# Nanobody recognition of a DUF2294 domain-containing protein

The starting design is a 118-residue nanobody set against a DUF2294 domain-containing protein from Actinomycetota. All structures and outcomes here come from computer prediction, and none from measurement.

Target sequence: MAIADGPLDGEALLSAITDAMIGLHERYYHRPPVTAKCQLMGDDLLACVLGSVYTDVEKTLIEIERAPIVQDNRNAFQRAMEGRFISAVETLSGRAVVLFISSHNIGPDLEVELFFFADPP

Starting nanobody: QVQLVESGGGLVQPGGSLRLSCAASGFTFSILFMNWYRQVPGQGLEWVTSINIRGKTFYADSVKGRFTVSRDNPKSTVSLQMNSLKPEDTGVYYCMAIDIGVDVEEHWGQGTQVTVSS

The two are predicted to dock like this:
């Protein structure tokens, strides 16, 4: 079992991070993702996949063929929220995040958050 | 103000059972990731069990099959049922909440003593 500086380790840590991703989406988008799962790949890559993230307003814009507006809005929000996603992961894991990559897709409705750690667990 | 209060500790013989409770106030309980830790004499703080906001449970290997964690969101409580207790389970048990609201914050209770002794 790897030793970590944060309060949690292993599967409990991944579950706490998943809860944090859900909570941040609910707080800032006023709608939690319907599905969420996080997994540690190797020692240094945390991948979180969130499903059904679009709000009712965003779904309407996609339906009327205004998807670029939704993408621009999500890109702006993602840049604004980046610090909070990183901070939650760093606080829970006790590890520094050196690179964050976020991407979202119009169809199917999926968001991916990738966190690259500086140090192994 | 946020507060966690543990209860249910005491003295029990080996093989016995105890049920600990942790009452939370000043939180939105449904967004709390809840944990039990223990401080065993002569050792550091040890993670025992966790329960996430959706009710999924996680256990340290040393307690699997003997301990059961549960939560009652309407009552803002988390409980730890401890069965088949051993002398090595002796320690101060702490409830810990990770508040996943604005910022990720840890909140700790003051602890309850569990003593497993003949």
């Amino acid at each position: 079992m790897a030793i970590a500086d944060g309060p949690l380790d292993g599967e409990a840590l991944l579950s706490a991070i998943t809860d944090a991703m859900i909570g941040l989406h609910e707080r800032y988008y006023h709608r939690p993702p319907v599905t969420a799962k996080c997994q540690l790949m190797g020692d240094d890559l945390l991948a979180c996949v969130l499903g059904s993230v679009y709000t009712d307003v965003e779904k309407t814009l996609i339906e009327i063929e205004r998807a670029p507006i939704v993408q621009d809005n999500r890109n702006a929000f993602q840049r604004a929220m980046e610090g909070r996603f990183i901070s939650a992961v760093e606080t829970l894991s006790g590890r520094a995040v050196v690179l964050f990559i976020s991407s979202h897709n119009i169809g199917p409705d999926l968001e991916v958050e990738l966190f690259f750690f500086a140090d192994p667990p | 103000q946020v507060q966690l209060v543990e209860s249910g500790g005491g003295l029990v013989q080996p093989g016995g059972s105890l049920r600990l409770s942790c009452a939370a106030s000043g939180f939105t309980f449904s967004i709390l990731f809840m944990n039990w830790y223990r401080q065993v004499p002569g050792q550091g703080l040890e993670w025992v069990t966790s329960i996430n906001i959706r009710g999924k449970t996680f256990y340290a290997d040393s307690v699997k099959g003997r301990f059961t964690v549960s939560r009652d969101n309407p009552k803002s409580t988390v409980s730890l049922q401890m069965n088949s207790l051993k002398p090595e389970d002796t320690g101060v048990y702490y409830c810990m909440a990770i508040d996943i609201g604005v910022d990720v914050e840890e909140h700790w209770g003051q602890g309850t003593q569990v003593t497993v002794s003949s």

Residues are numbered sequentially along each chain, without an antibody numbering scheme.

The nanobody lies across a target helix running through Ala12, Ser15, Ala16 and Asp19. Its Phe33, Trp47 and Phe58 cover the early turns. In CDR2, Asn52 hydrogen-bonds to the target's Ser15, while Ile53 and Arg54 both engage Asp19. CDR3 spreads Ile98, Ile100, Val102 and Val104 over a largely nonpolar surface that includes the target's Leu8, Ala20, Ala88 and Leu92. The nanobody's Tyr37 and Glu106 meet Pro7 in the target's N-terminal loop.

Each candidate carries mutations in the nanobody and is compared with the running best, initially the starting design.

## F33W, R54K and I98V

This candidate, with one mutation in each CDR, scores far below the starting design. Phe33 had covered the target's Leu8, Ala12, Ser15 and Ala16, Arg54 had formed a salt bridge with Asp19, and Ile98 had rested against Leu8 and Leu92. The model finds no reliable placement for the variant. A larger ring or a shorter aliphatic chain could upset the fit, but the three effects cannot be separated here.

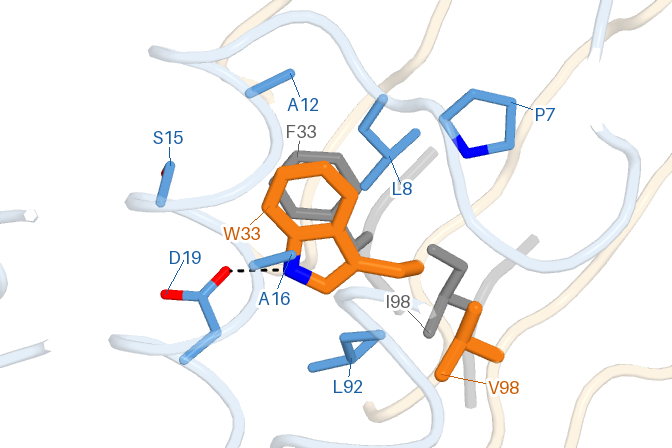
F33W and I98V near the target's Leu8, Ala12, Ala16 and Leu92, with old side chains gray, new ones orange and target residues blue. In every panel, a dashed line is a polar contact in that particular model; the discussion ignores those that don't recur across predictions.

## S50N, R54I and I98V

Combining S50N and R54I in CDR2 with I98V also scores far below the start. Ser50 only grazes the target's Leu8 and Ala12, isoleucine at 54 cannot form a salt bridge, and valine again shortens position 98. No dependable complex emerges. I98V is common to both candidates, which makes it a suspect without establishing its role.

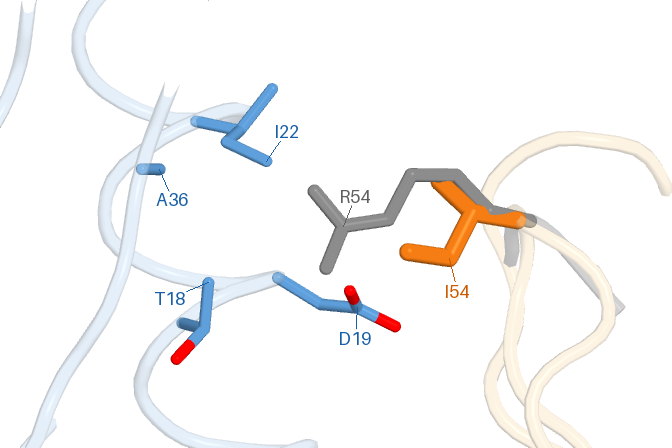
R54I near the target's Thr18, Asp19 and Ile22, with the variant overlaid on the earlier design's pose.

## N52P

With N52P in CDR2, the candidate scores below the starting design. Asparagine's hydrogen bond to the target's Ser15 is gone, and proline only brushes Ser15 and Asp19. A new contact between the nanobody's Arg54 and the target's Ile22 does not compensate. The missing bond is a likely cause, though proline may also constrain the loop.

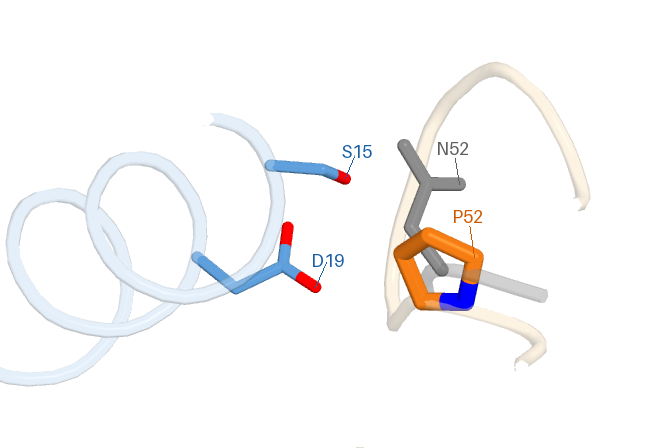
N52P beside the target's Ser15 and Asp19.

## F58W

F58W, at the end of CDR2, scores far below the start. Phenylalanine lies against the target's Glu11, Ala12 and Ser15, whereas the tryptophan variant has no well-defined binding mode. This stretch of helix probably accommodates a single ring more easily than a fused pair.

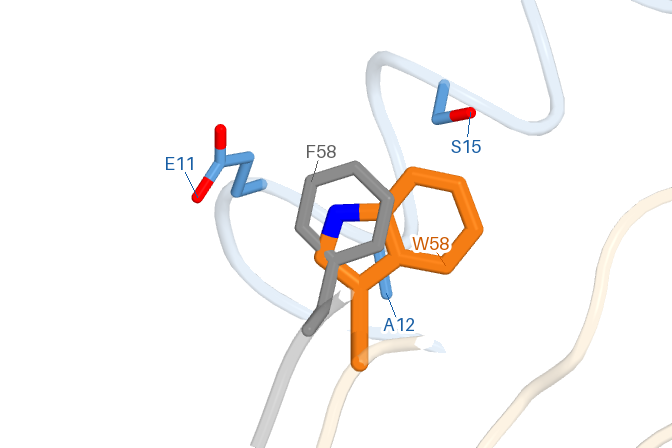
F58W next to the target's Glu11, Ala12 and Ser15.

## F33W

On its own, the CDR1 mutation F33W scores far below the starting design. The model again cannot settle on a complex, so this mutation would suffice to explain the first candidate's result. The target's Ala12, Ser15 and Ala16 have small side chains that let the nanobody approach closely, and an indole may be too bulky for the space left.

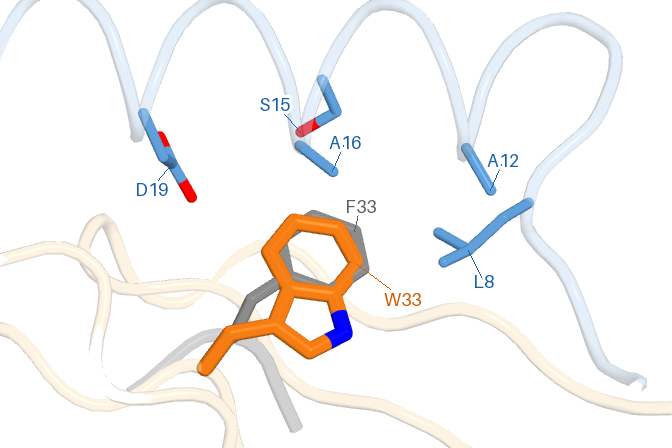
F33W among the target's Leu8, Ala12, Ser15, Ala16 and Asp19.

## E106P

The CDR3 mutation E106P scores about level with the start and is not kept. Glutamate had touched the target's Pro7, while proline makes no lasting contact. Elsewhere, the nanobody's Tyr94 and Trp108 reach the target's Met1 and Ile3, and the Val102 backbone hydrogen-bonds to Arg27. Either these gains offset the loss or the glutamate contributes little.

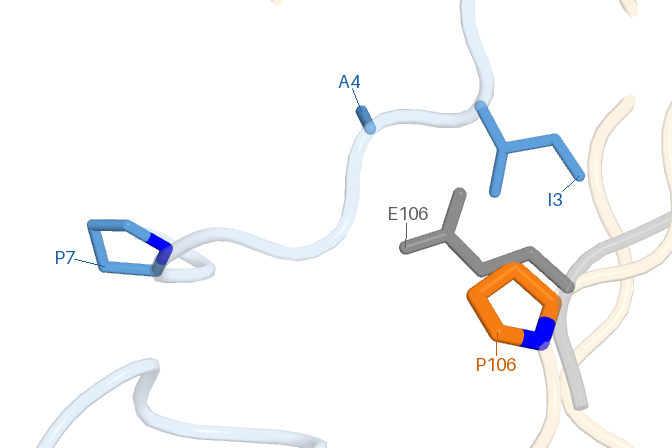
E106P near the target's Ile3, Ala4 and Pro7.

## I53L

I53L in CDR2 scores above the starting design and becomes the running best. Both residues lie against the target's Asp19 and hydrogen-bond to it through their backbone, so these contacts do not explain the gain. Leucine branches farther from the main chain and may suit the loop's shape better.

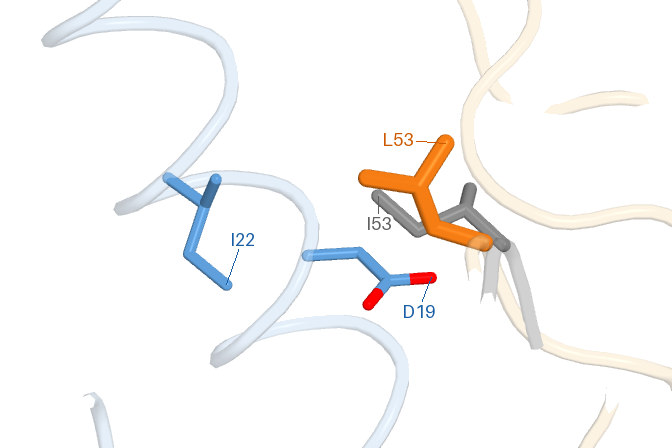
I53L beside the target's Asp19 and Ile22.

## I100L, V102I and E106K

Added to I53L, these three CDR3 mutations score above the running best and are all carried forward. In the I53L model, CDR3 sits somewhat differently than at the start, with Ile100 against the target's Gly23, Leu24 and Arg27. Leu100 lies on Asp19 and Ala20 instead. Val102 had backbone hydrogen bonds to the target's Tyr28 and Arg84, and Ile102 keeps only the second.

Lys106 retains the glutamate's contact with the target's Thr91 and adds hydrogen bonds to the backbone of Asp5, Gly6 and Thr91. Lysine can donate to backbone carbonyls, which a charged glutamate cannot. In the framework, Tyr37 shifts its packing from the target's Pro7 to Gly6 and gains a hydrogen bond there, while Tyr94 reaches Ile3. A firmer hold on the N-terminal loop is a plausible explanation, but the credit belongs to the set.

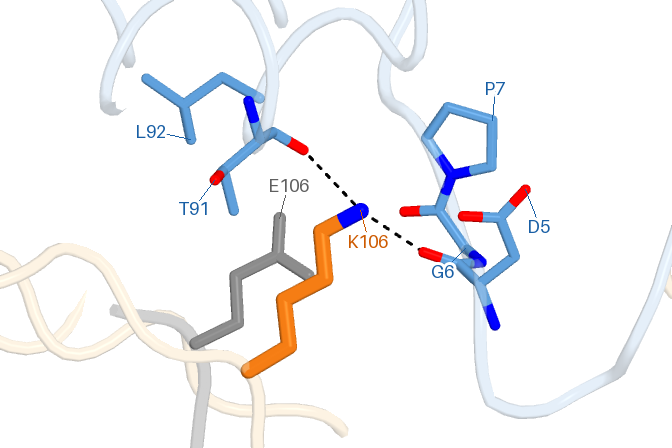
E106K among the target's Asp5, Gly6, Pro7, Thr91 and Leu92.

## S30T

S30T in CDR1 scores on a par with the running best and is left out. Neither residue keeps a contact with the target, so the added methyl group has little to act on.

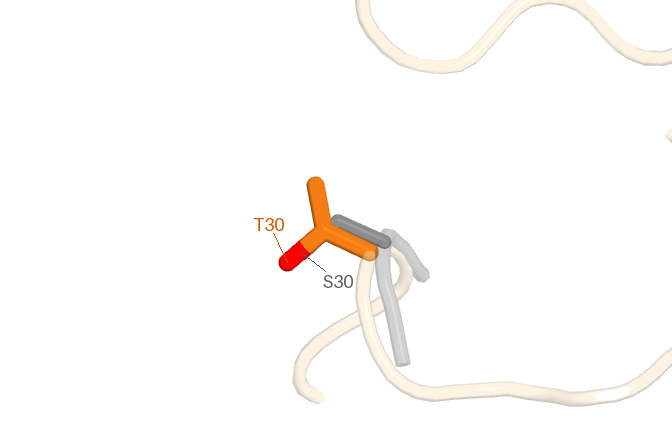
S30T, with no target residue near enough to be drawn.

## I31N

The neighboring mutation I31N makes essentially no difference and is also dropped. Position 31 stays clear of the interface whether nonpolar or polar. In CDR3, Ile102 trades its backbone hydrogen bond to the target's Arg84 for contact with Arg27, with no net effect.

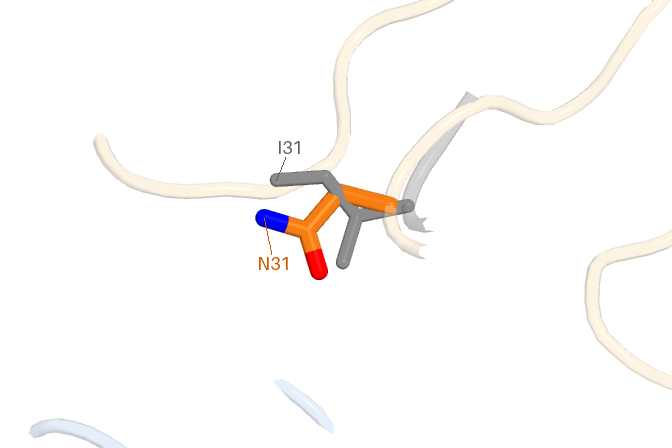
I31N, with no target residue within drawing range.

## F33M

With F33M, the candidate scores about the same as the running best, so Phe33 stays. Methionine keeps the contacts with the target's Leu8 and Ala16 and touches Ala12 in place of Ser15. In CDR3, Gly101 and Ile102 lose backbone hydrogen bonds, while Ile102 settles against the target's Arg27, Tyr28 and Arg84. Taken with F33W, this suggests that position 33 needs a nonpolar group of moderate size, aromatic or not.

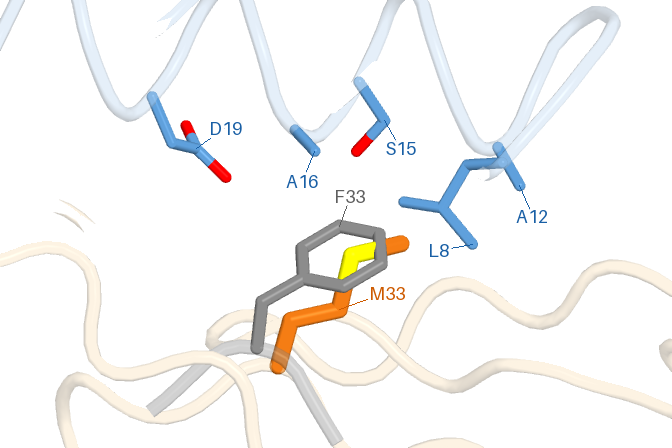
F33M facing the target's Leu8, Ala12, Ser15, Ala16 and Asp19.

## R54S

R54S in CDR2 scores above the running best and replaces it. The salt bridge to the target's Asp19 disappears, and serine makes no stable contact of its own. The target's Arg84 also loses a hydrogen bond from the Ile102 backbone and a salt bridge with the nanobody's Asp103.

These losses offer no explanation for the improvement. An exposed salt bridge may repay little of the cost of ordering and desolvating an arginine. The result also cautions against blaming position 54 for the earlier candidates containing R54K and R54I.

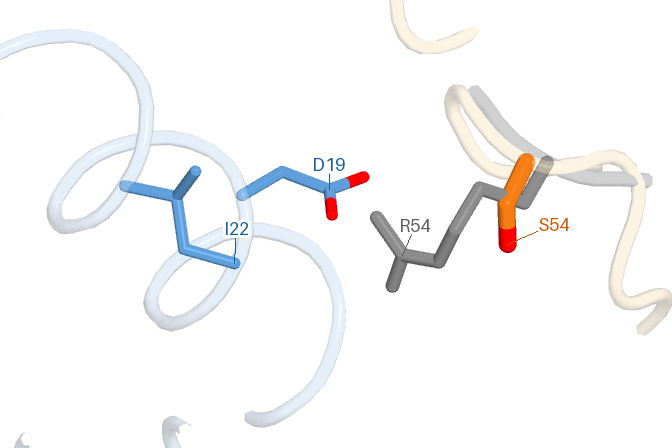
R54S near the target's Asp19 and Ile22.

## I102L

I102L in CDR3 scores level with the new running best and is not adopted. Like isoleucine, leucine rests against the target's Arg27 and Arg84, whose long side chains offer some nonpolar surface. The backbone hydrogen bond and the Asp103 salt bridge to Arg84 both return without benefit, suggesting that they carry little weight.

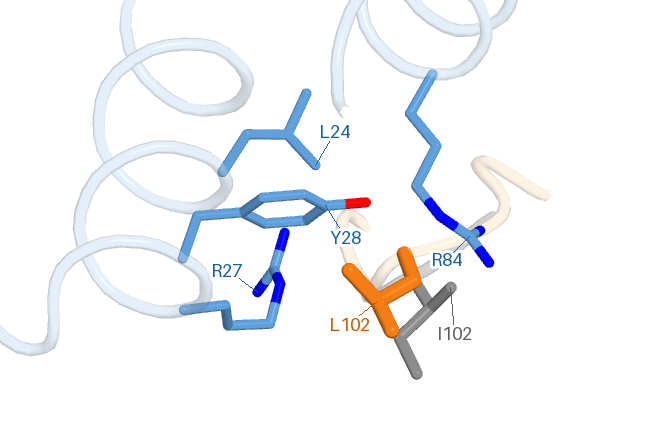
I102L among the target's Leu24, Arg27, Tyr28 and Arg84.

## F58E

The candidate carrying F58E scores below the running best. Glutamate still touches the target's Glu11 and Ala12, but it loses Ser15 and brings a negative charge close to that of Glu11. Contacts gained by the nanobody's Asn52 and Asp103 do not make up for this. Repulsion and reduced nonpolar coverage probably both contribute, and together with F58W this points to a need for an uncharged group of about phenylalanine's size.

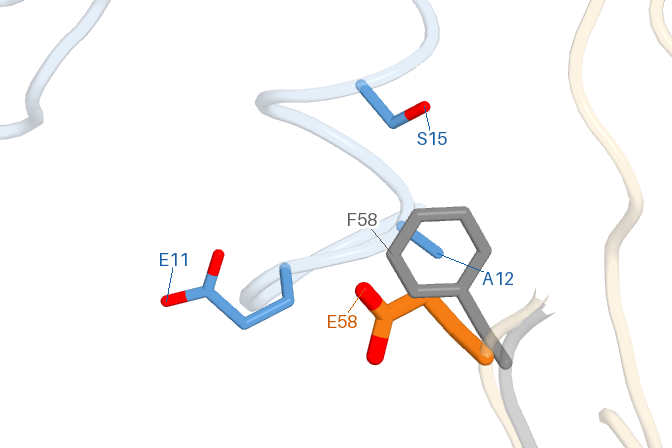
F58E beside the target's Glu11, Ala12 and Ser15.

## N35I, L53F and L100R

Together, N35I, L53F and L100R score far below the running best. Asn35 had only skimmed the target's Leu8, Leu53 had engaged Asp19, and Leu100 had covered Asp19, Ala20 and Leu92. The variant's placement is too uncertain to assign new contacts. Burying arginine on a mostly nonpolar patch could be costly, even with Asp19 nearby, but either of the other mutations could be responsible.

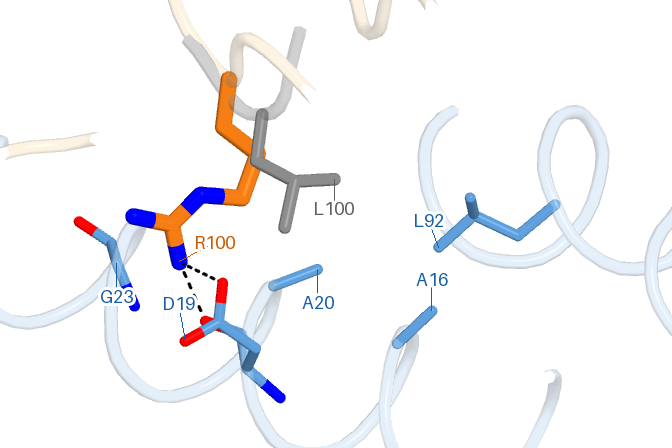
L100R near the target's Ala16, Asp19, Ala20 and Leu92.

## S50Y, M96H and I102R

The combination of S50Y, M96H and I102R scores far below the running best. Ser50 and Met96 make only glancing contacts, the first with the target's Leu8 and Ala12 and the second with Gly6, while Ile102 lies against Arg27 and Arg84. No convincing complex is predicted for the variant. Tyrosine may crowd the helix, and a new arginine may be repelled by the target's two, although neither effect is isolated.

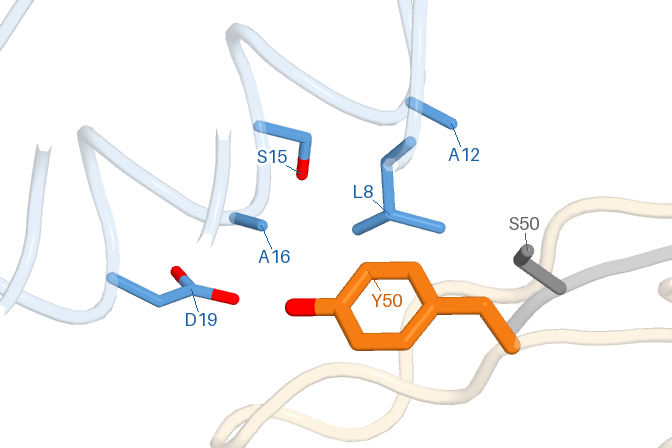
S50Y near the target's Leu8, Ala12, Ser15 and Ala16.

## L53I, L100M and V104P

Reverting with L53I while adding L100M and V104P gives a candidate that scores far below the running best. Ile53 holds the target's Asp19 as before, and Met100 adds Ala16 to leucine's contacts. Pro104 keeps Ala88 and Leu92 but loses Thr91, and the nanobody's Ile98 comes away from the target's Leu8. The reversion undoes an earlier gain, and proline may distort CDR3, but the share of each mutation is unknown.

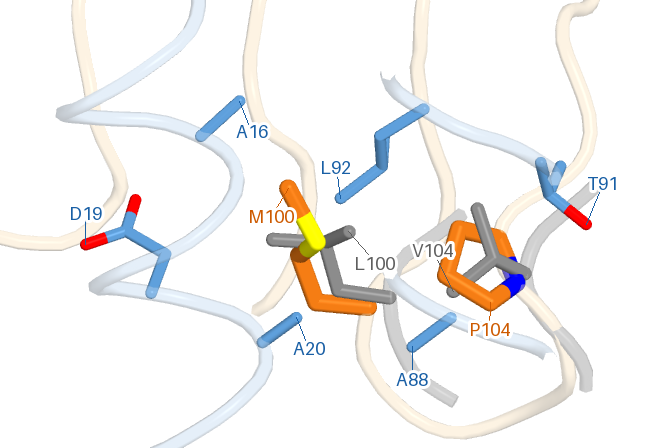
L100M and V104P against the target's Ala16, Asp19, Ala20, Ala88, Thr91 and Leu92.

## The resulting nanobody

The best design overall carries I53L, R54S, I100L, V102I and E106K. It scores far above the starting design, and its interface is predicted with confidence.

Final nanobody: QVQLVESGGGLVQPGGSLRLSCAASGFTFSILFMNWYRQVPGQGLEWVTSINLSGKTFYADSVKGRFTVSRDNPKSTVSLQMNSLKPEDTGVYYCMAIDLGIDVEKHWGQGTQVTVSS

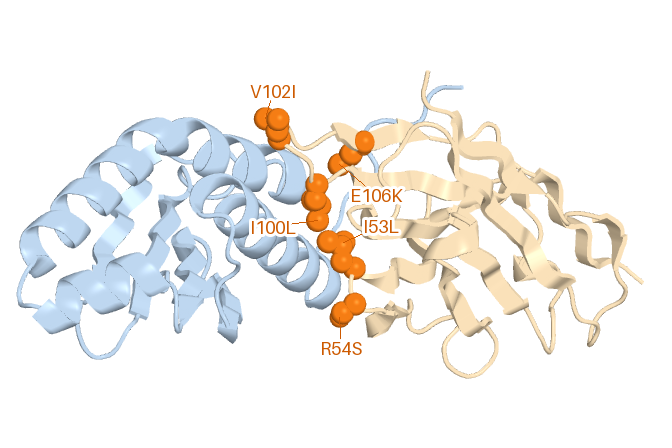
The final complex, with the target pale blue, the nanobody pale orange and side chains that differ from the start as orange spheres.

## What the predictions favor

Along the target's Ala12 to Ala16 helix face, the predictions favor nonpolar side chains of moderate size: phenylalanine or methionine at nanobody position 33, and phenylalanine at 58. In CDR2 they favor Asn52 bonded to the target's Ser15, Leu53 against Asp19, and serine over arginine at 54, despite the lost salt bridge.

In CDR3, the preferred design places aliphatic residues at 98, 100 and 104 around the target's Leu92, with isoleucine or leucine at 102 against Arg27 and Arg84. Lys106 and Tyr37 hydrogen-bond to the backbone of the target's N-terminal loop, while the framework's Leu45, Tyr94 and Trp108 gather around its Ile3. The support for Leu100 and Lys106 comes from mutations made together. Positions 30 and 31 are indifferent to the changes tried.

The clearest things to avoid are tryptophan at 33 or 58, negative charge at 58, and proline at 52. Valine at 98, tyrosine at 50, arginine at 100 or 102, and proline at 104 also warrant caution, though each appears only in combinations with poor predicted binding.